Binder design against a ribonuclease P protein component

The target was the protein component of ribonuclease P from Actinomycetota, part of the enzyme that trims the 5′ ends of precursor tRNAs. Its site spanned helices, strands and loops, with hydrophobic side chains set among many arginines and lysines. The structures and outcomes described here were computed, with predicted complexes judged at their interfaces, and none was measured.

Target sequence: MRGEEVCLVRTIKSSREIDSLFRESRRISTSLITALIKITPEGRGQDGRVAFIAGKRMGNAPTRNRAKRVMRETVRRAGGPWPGVDVVLISNARTGSAKPRSLDAAVASLVERAGINS

Starting binder, an 87-residue minibinder: DSKEEAMEILEDMAKNPKKEDLVEEDGELVYPGAAELAIYLFEDMSLDQLKDMLKVLKKMKKDPKYFKDFVDNFINVSKYMIKRKSQ

Structure prediction before any mutation:
Amino acid sequence: MRGEEVCLVRTIKSSREIDSLFRESRRISTSLITALIKITPEGRGQDGRVAFIAGKRMGNAPTRNRAKRVMRETVRRAGGPWPGVDVVLISNARTGSAKPRSLDAAVASLVERAGINS
Amino acid sequence: DSKEEAMEILEDMAKNPKKEDLVEEDGELVYPGAAELAIYLFEDMSLDQLKDMLKVLKKMKKDPKYFKDFVDNFINVSKYMIKRKSQ
């Protein structure tokens, strides 16, 4: 079952798809990052994906790119992407300057609270 | 305040998306997570704020310097939210 629309990787135009996202997305936050989490659409055929977004008050482009880079590396160390879940990670002003250990703890907390590593 | 923050993110991400933040799907470039981000940013906005956002988004759609996929996701979510709050 491939070629169907998937929320994370396609422009969403259907009111039905948007309603599904609105009802089904969970928001889990730490002091360093926010996660928007939902179940991977059944028809996509791939295990989960992670998207990286630079959030509010992030300053210039190098700062935003660094925040996304450190989140990407933290997810790799934590074993993501994770089967069956799509995750949007949103940085804040503290993300890019946080120590790797602190970012690892933040992602581990999000994963645990989301029930991903069951 | 939440509208102001959403406008900052919208302008920055739609205007100059980095290639590493985009994925190719069926020959088209898309910004993964754009709809989810729009829901996140818009859910606490008032009806009036959402209507203002939609006006700005429609202008951005006409401007070639903005990434169309990103703007279209925000338009679609804003219309959904406006309809929902108008009932």

Each round made replacements in the best design so far and was compared with it.

The first round changed glutamate 20 to methionine and valine 30 to isoleucine, residues that only grazed the target's Arg72 and Arg10 respectively. The variant came out behind in the prediction and was dropped. It could not be placed reliably on the target, and neither replacement could be singled out.

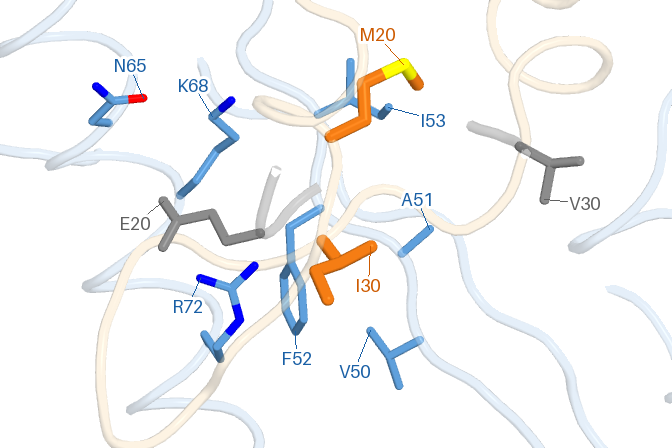
Glutamate 20 to methionine and valine 30 to isoleucine near the target's Ile53, Lys68 and Arg72, with old side chains gray, new ones orange and target residues blue. Throughout, dashed lines are the polar contacts of just the one model drawn; only those that persist from model to model count as bonds in the text.

Next came glutamate 8 to leucine and valine 77 to alanine. Glu8, in the first helix, had no lasting contact, while Val77, in the fourth, rested against the target's Ile18. The prediction hardly moved, and the starting design stayed. Leu8 found no partner and the smaller Ala77 only brushed Ile18, suggesting that this contact contributed little at that stage.

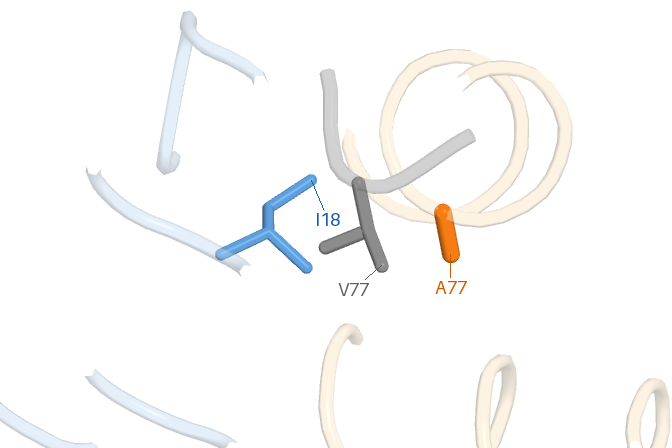
Valine 77 to alanine beside the target's Ile18.

The third round changed tyrosine 40 to threonine in the second helix, where the ring lay against the target's Arg27, Leu36 and Ile90. This was far inferior by the score and was discarded. No dependable binding arrangement emerged. Threonine was probably too short to cover the surface spanned by the ring.

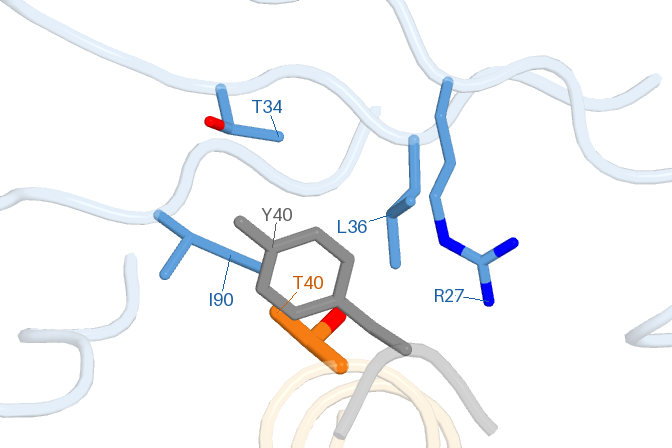
Tyrosine 40 to threonine near the target's Arg27, Leu36 and Ile90.

In the same helix, the fourth round took alanine 35 to asparagine. The alanine had touched the target's Ile12. The variant came out far ahead in the prediction and became the best design so far. Asn35 kept that contact and hydrogen-bonded to the backbone of the target's Arg10. The binder shifted, bringing its Pro17 and Leu22 against the target's Leu8 and forming a backbone hydrogen bond from its Leu29 to that residue, although its Tyr80 left the target's Asp19. The amide probably helped anchor this target loop, which a methyl group could not do by hydrogen bonding.

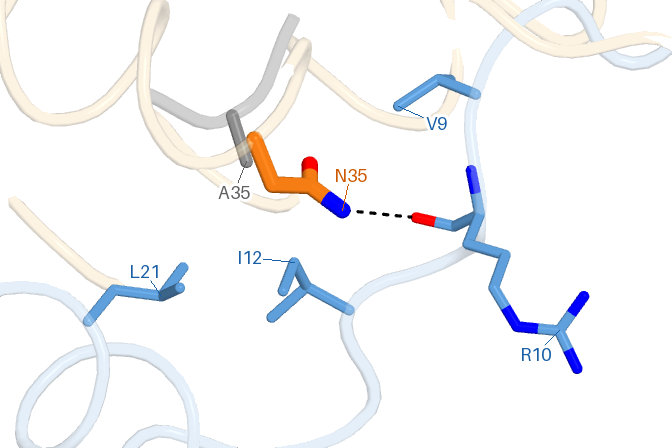
Alanine 35 to asparagine with the target's Arg10 and Ile12.

The fifth round changed glutamate 28 to histidine in the second strand, where it lay against the target's Glu5 and Cys7. The two designs were about level by the score, so Glu28 stayed. Histidine retained only the Cys7 contact, suggesting that a negative charge was unnecessary here.

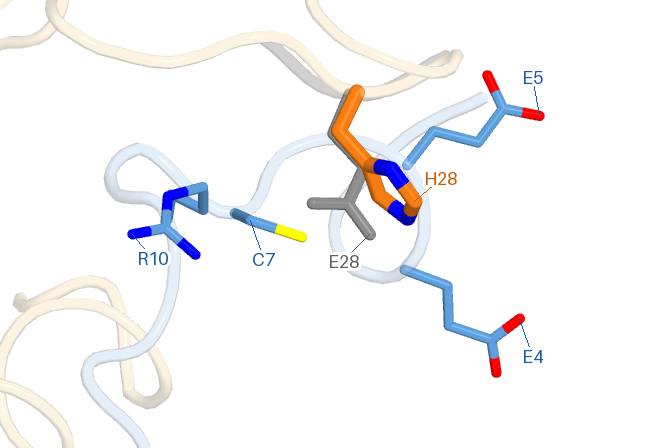
Glutamate 28 to histidine near the target's Glu5 and Cys7.

Glutamate 36 to leucine followed, in the second helix. The glutamate had touched the target's Leu21 and formed a salt bridge with its Lys38. The replacement proved superior by the score and was carried forward. The new leucine nestled against the target's Leu36 and Lys38, and the backbone of the binder's Glu24 gained a hydrogen bond to the target's Arg49. Nonpolar contact apparently suited this partly hydrophobic spot better than the charge pair did.

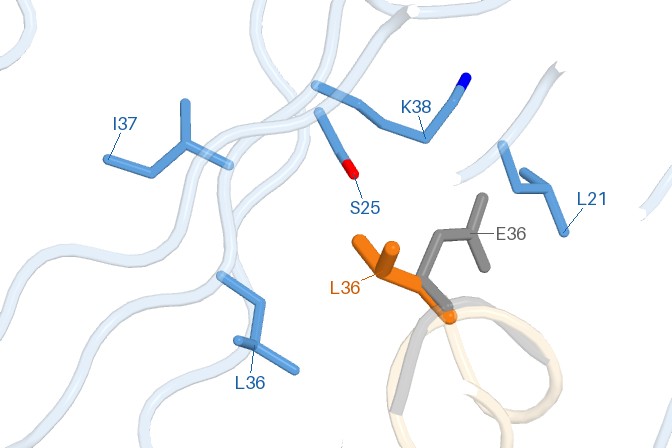
Glutamate 36 to leucine among the target's Leu21, Leu36 and Lys38.

The seventh round combined glutamate 28 to aspartate with arginine 84 to methionine. Glu28 touched the target's Cys7, while Arg84, in the fourth helix, paired with the target's Asp19 and leaned on its Phe22. The pair came out far behind in the prediction and was set aside. The model gave no trustworthy placement. Methionine could not have kept the salt bridge, but the shorter aspartate may also have mattered.

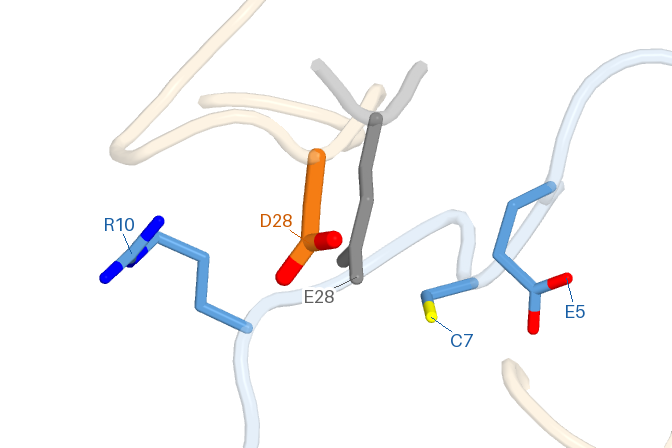
Glutamate 28 to aspartate near the target's Glu5, Cys7 and Arg10.

In the eighth round the replacement was aspartate 63 to asparagine, at a loop position with no regular target contact. By the score it was much inferior, and it was not kept. Asn63 also stayed clear of the target. Some contacts formed elsewhere, while the binder's Leu22 and Leu29 lost their hold on the target's Leu8. Nothing local explained the result.

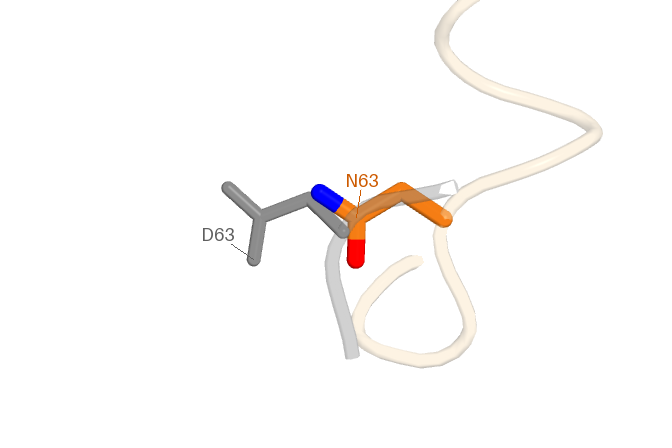
Aspartate 63 to asparagine, with no target residue close enough to draw.

The ninth round changed isoleucine 39 to valine and aspartate 69 to glutamate. Ile39, in the second helix, sat against the target's Ile18, Leu21 and Phe22, and Asp69, in the fourth, skimmed its Cys7. The prediction was essentially unchanged, and neither was adopted. Valine reached the same hydrophobic partners and the longer glutamate met Cys7 more fully, so both seemed to preserve the local fit.

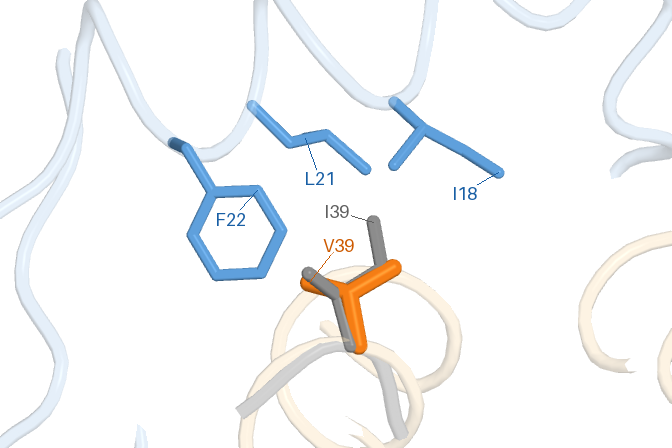
Isoleucine 39 to valine against the target's Ile18, Leu21 and Phe22.

Serine 78 to alanine came next, at a fourth-helix position with no persistent target contact. It came out a long way behind in the prediction and was dropped. Ala78 made no contact either, but the binder's Tyr31 and Phe70 left the target's Leu8, and its Val30 left the target's Val9. Any effect was presumably indirect.

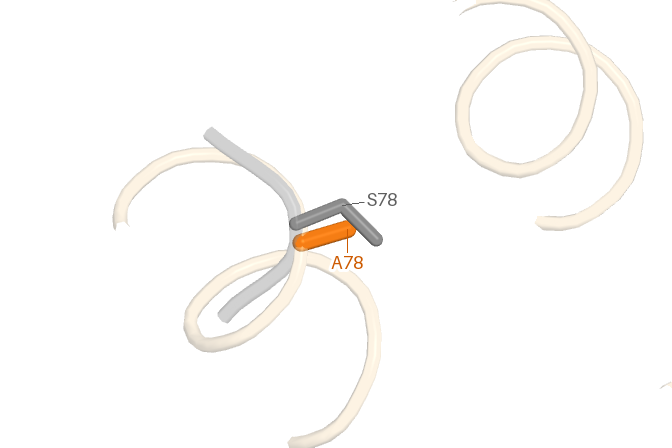
Serine 78 to alanine, with no target residue within drawing range.

The eleventh round took glutamate 25 to tryptophan in the first strand, where the glutamate formed a salt bridge with the target's Arg49. The variant was far inferior by the score and was discarded. Its position on the target was uncertain. Lost charge pairing and added bulk were both possible causes.

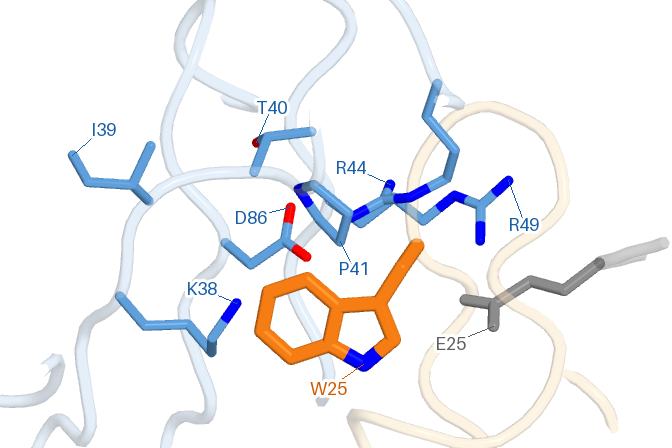
Glutamate 25 to tryptophan near the target's Lys38, Arg44 and Arg49.

The twelfth round changed the same Arg49 partner, glutamate 25, to valine. This came out far behind in the prediction, so the glutamate remained. Val25 touched the target's Val9 instead, and hydrogen bonds from the backbones of the binder's Glu24 and Leu29 disappeared. With both a small and a large uncharged residue faring poorly, loss of the acid was the likelier shared cause.

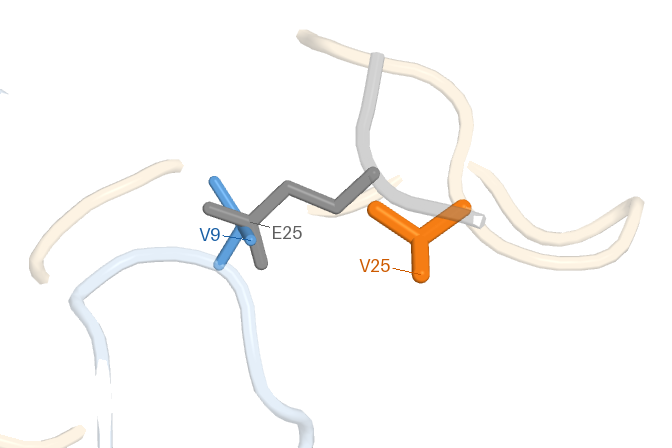
Glutamate 25 to valine beside the target's Val9.

Proline 17 to valine was tried next, in a loop where the proline rested on the target's Leu8. The score was markedly inferior, and the proline stayed. Val17 made no lasting contact, the binder shifted, and its Asp21 lost salt bridges to the target's Lys68 and Arg72. The rigid proline may have held the loop in a shape that served those contacts.

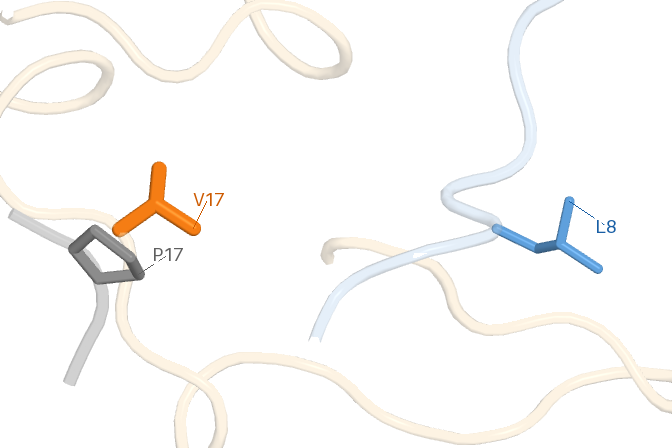
Proline 17 to valine beside the target's Leu8.

The fourteenth round paired aspartate 21 to tyrosine with tyrosine 40 to tryptophan. Asp21 formed salt bridges with the target's Lys68 and Arg72, while Tyr40 covered its Phe22, Arg27 and Leu36 and hydrogen-bonded to its Ser25. The variant came out far behind in the prediction and was not kept. The binder moved, and Tyr21 merely brushed the target's Phe52 and Lys68, whereas Trp40 kept the tyrosine's partners and added Arg26. The lost salt bridges were a plausible cause, though the larger ring could have contributed.

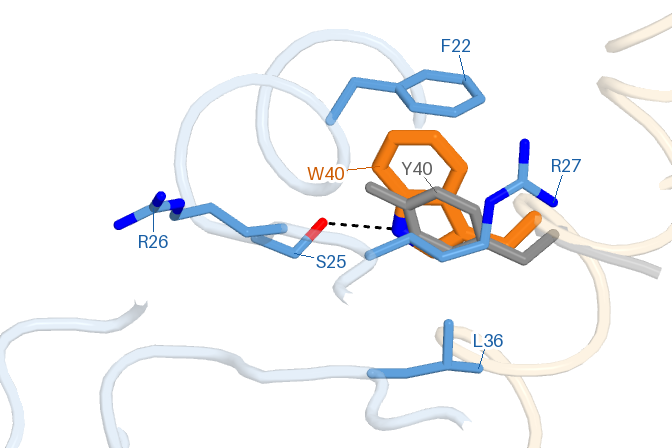
Tyrosine 40 to tryptophan among the target's Phe22, Ser25, Arg26, Arg27 and Leu36.

The fifteenth round joined aspartate 63 to asparagine with valine 77 to isoleucine. Asp63 had no regular target partner, and Val77 by then touched the target's Ile12. The combination was superior by the score and became the best design so far. Asn63 remained out of contact and Ile77 stayed against Ile12. The binder's Asn76 gained a hydrogen bond to that residue's backbone and its Tyr31 met the target's Ile53, while its Pro17 left the target's Leu8. Since Asn63 alone had fared poorly, a fuller hydrophobic fit by isoleucine was a reasonable inference, but Ile77 was never tried alone.

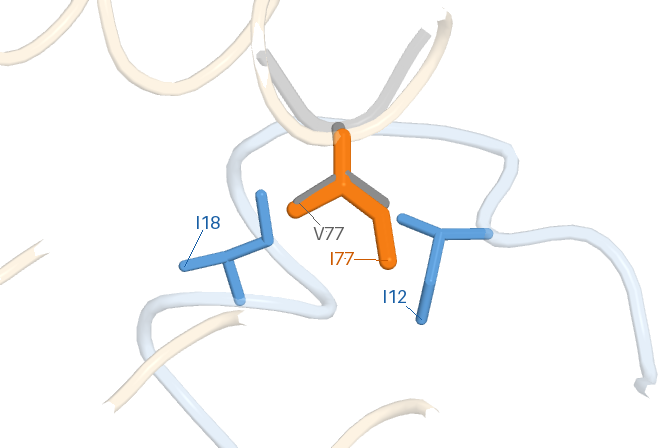
Valine 77 to isoleucine near the target's Ile12 and Ile18.

The sixteenth round changed aspartate 69 to proline, where the aspartate lightly touched the target's loop from Val6 to Val9. It came out far behind in the prediction and was dropped. Pro69 pressed against the target's Val9, but the binder's Tyr31 lost the target's Ile53 and its Tyr40 loosened from the target's Ser25. Proline's constrained backbone may have disturbed the fourth helix.

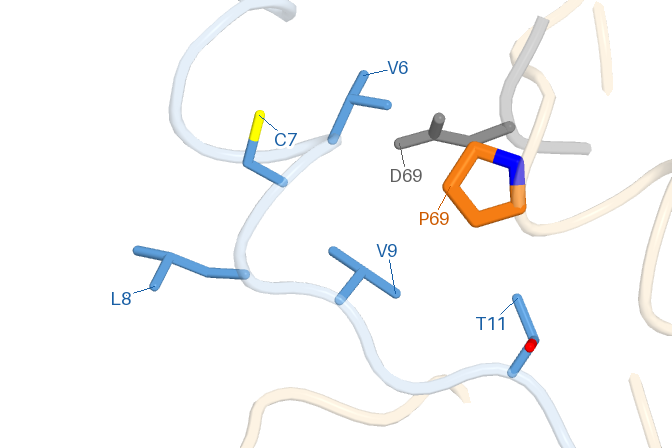
Aspartate 69 to proline alongside the target's Val6, Cys7, Leu8 and Val9.

The seventeenth round changed glutamate 24 to isoleucine and tyrosine 80 to asparagine. Glu24, in the first strand, grazed the target's Arg49. Tyr80, in the fourth helix, lay across the target's Ile12, Lys13, Ser14 and Ile18 and hydrogen-bonded to the Lys13 backbone. The result was about even by the score, and neither was retained. Ile24 skimmed the target's Arg44, while Asn80 touched its Ser14 and hydrogen-bonded with its Ser15. These and other new contacts may have offset the missing ring and the salt bridges lost from the binder's Asp21 to Lys68 and Glu25 to Arg49.

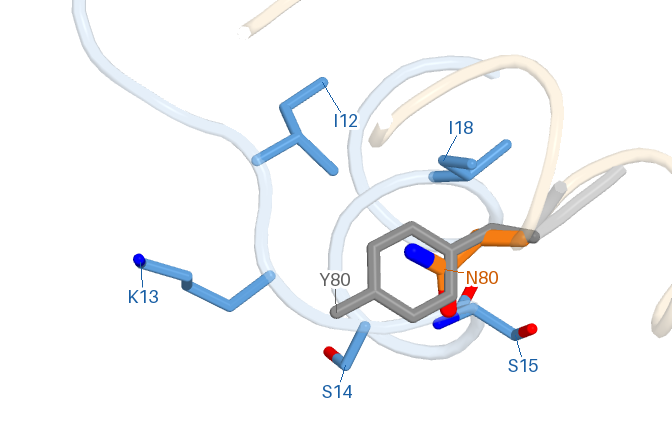
Tyrosine 80 to asparagine near the target's Ile12, Lys13, Ser14, Ser15 and Ile18.

The overall best design came from the fifteenth round and carried Asn35, Leu36, Asn63 and Ile77. It came out far ahead of the start in the prediction, with a confidently modelled interface.

Final binder: DSKEEAMEILEDMAKNPKKEDLVEEDGELVYPGANLLAIYLFEDMSLDQLKDMLKVLKKMKKNPKYFKDFVDNFINISKYMIKRKSQ

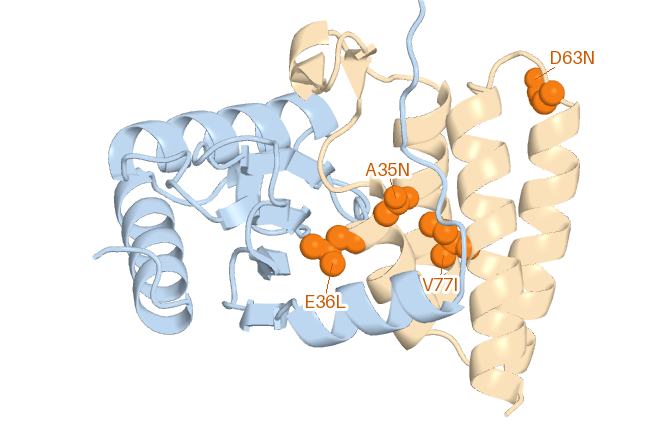
The whole final complex, with the target pale blue, the binder pale orange and side chains that differ from the start as orange spheres.

The predictions favored a binder that gripped the target's loop from Val6 to Ile12, with asparagine at binder position 35 hydrogen-bonding to its backbone and a branched hydrophobic residue at 77 against the target's Ile12. The second helix was best served by leucine at 36, isoleucine or valine at 39 and tyrosine at 40, covering the target's hydrophobic patch around Ile18, Leu21, Phe22 and Leu36. Acids at binder positions 21 and 25 suited the target's Lys68, Arg72 and Arg49, and arginine at 84 complemented its Asp19, though the evidence for 21 and 84 came from paired replacements. The predictions argued against shrinking the binder's Tyr40, making position 25 hydrophobic, replacing Pro17 or putting proline at 69, and against assuming that residues away from the interface, such as Ser78, could be changed freely.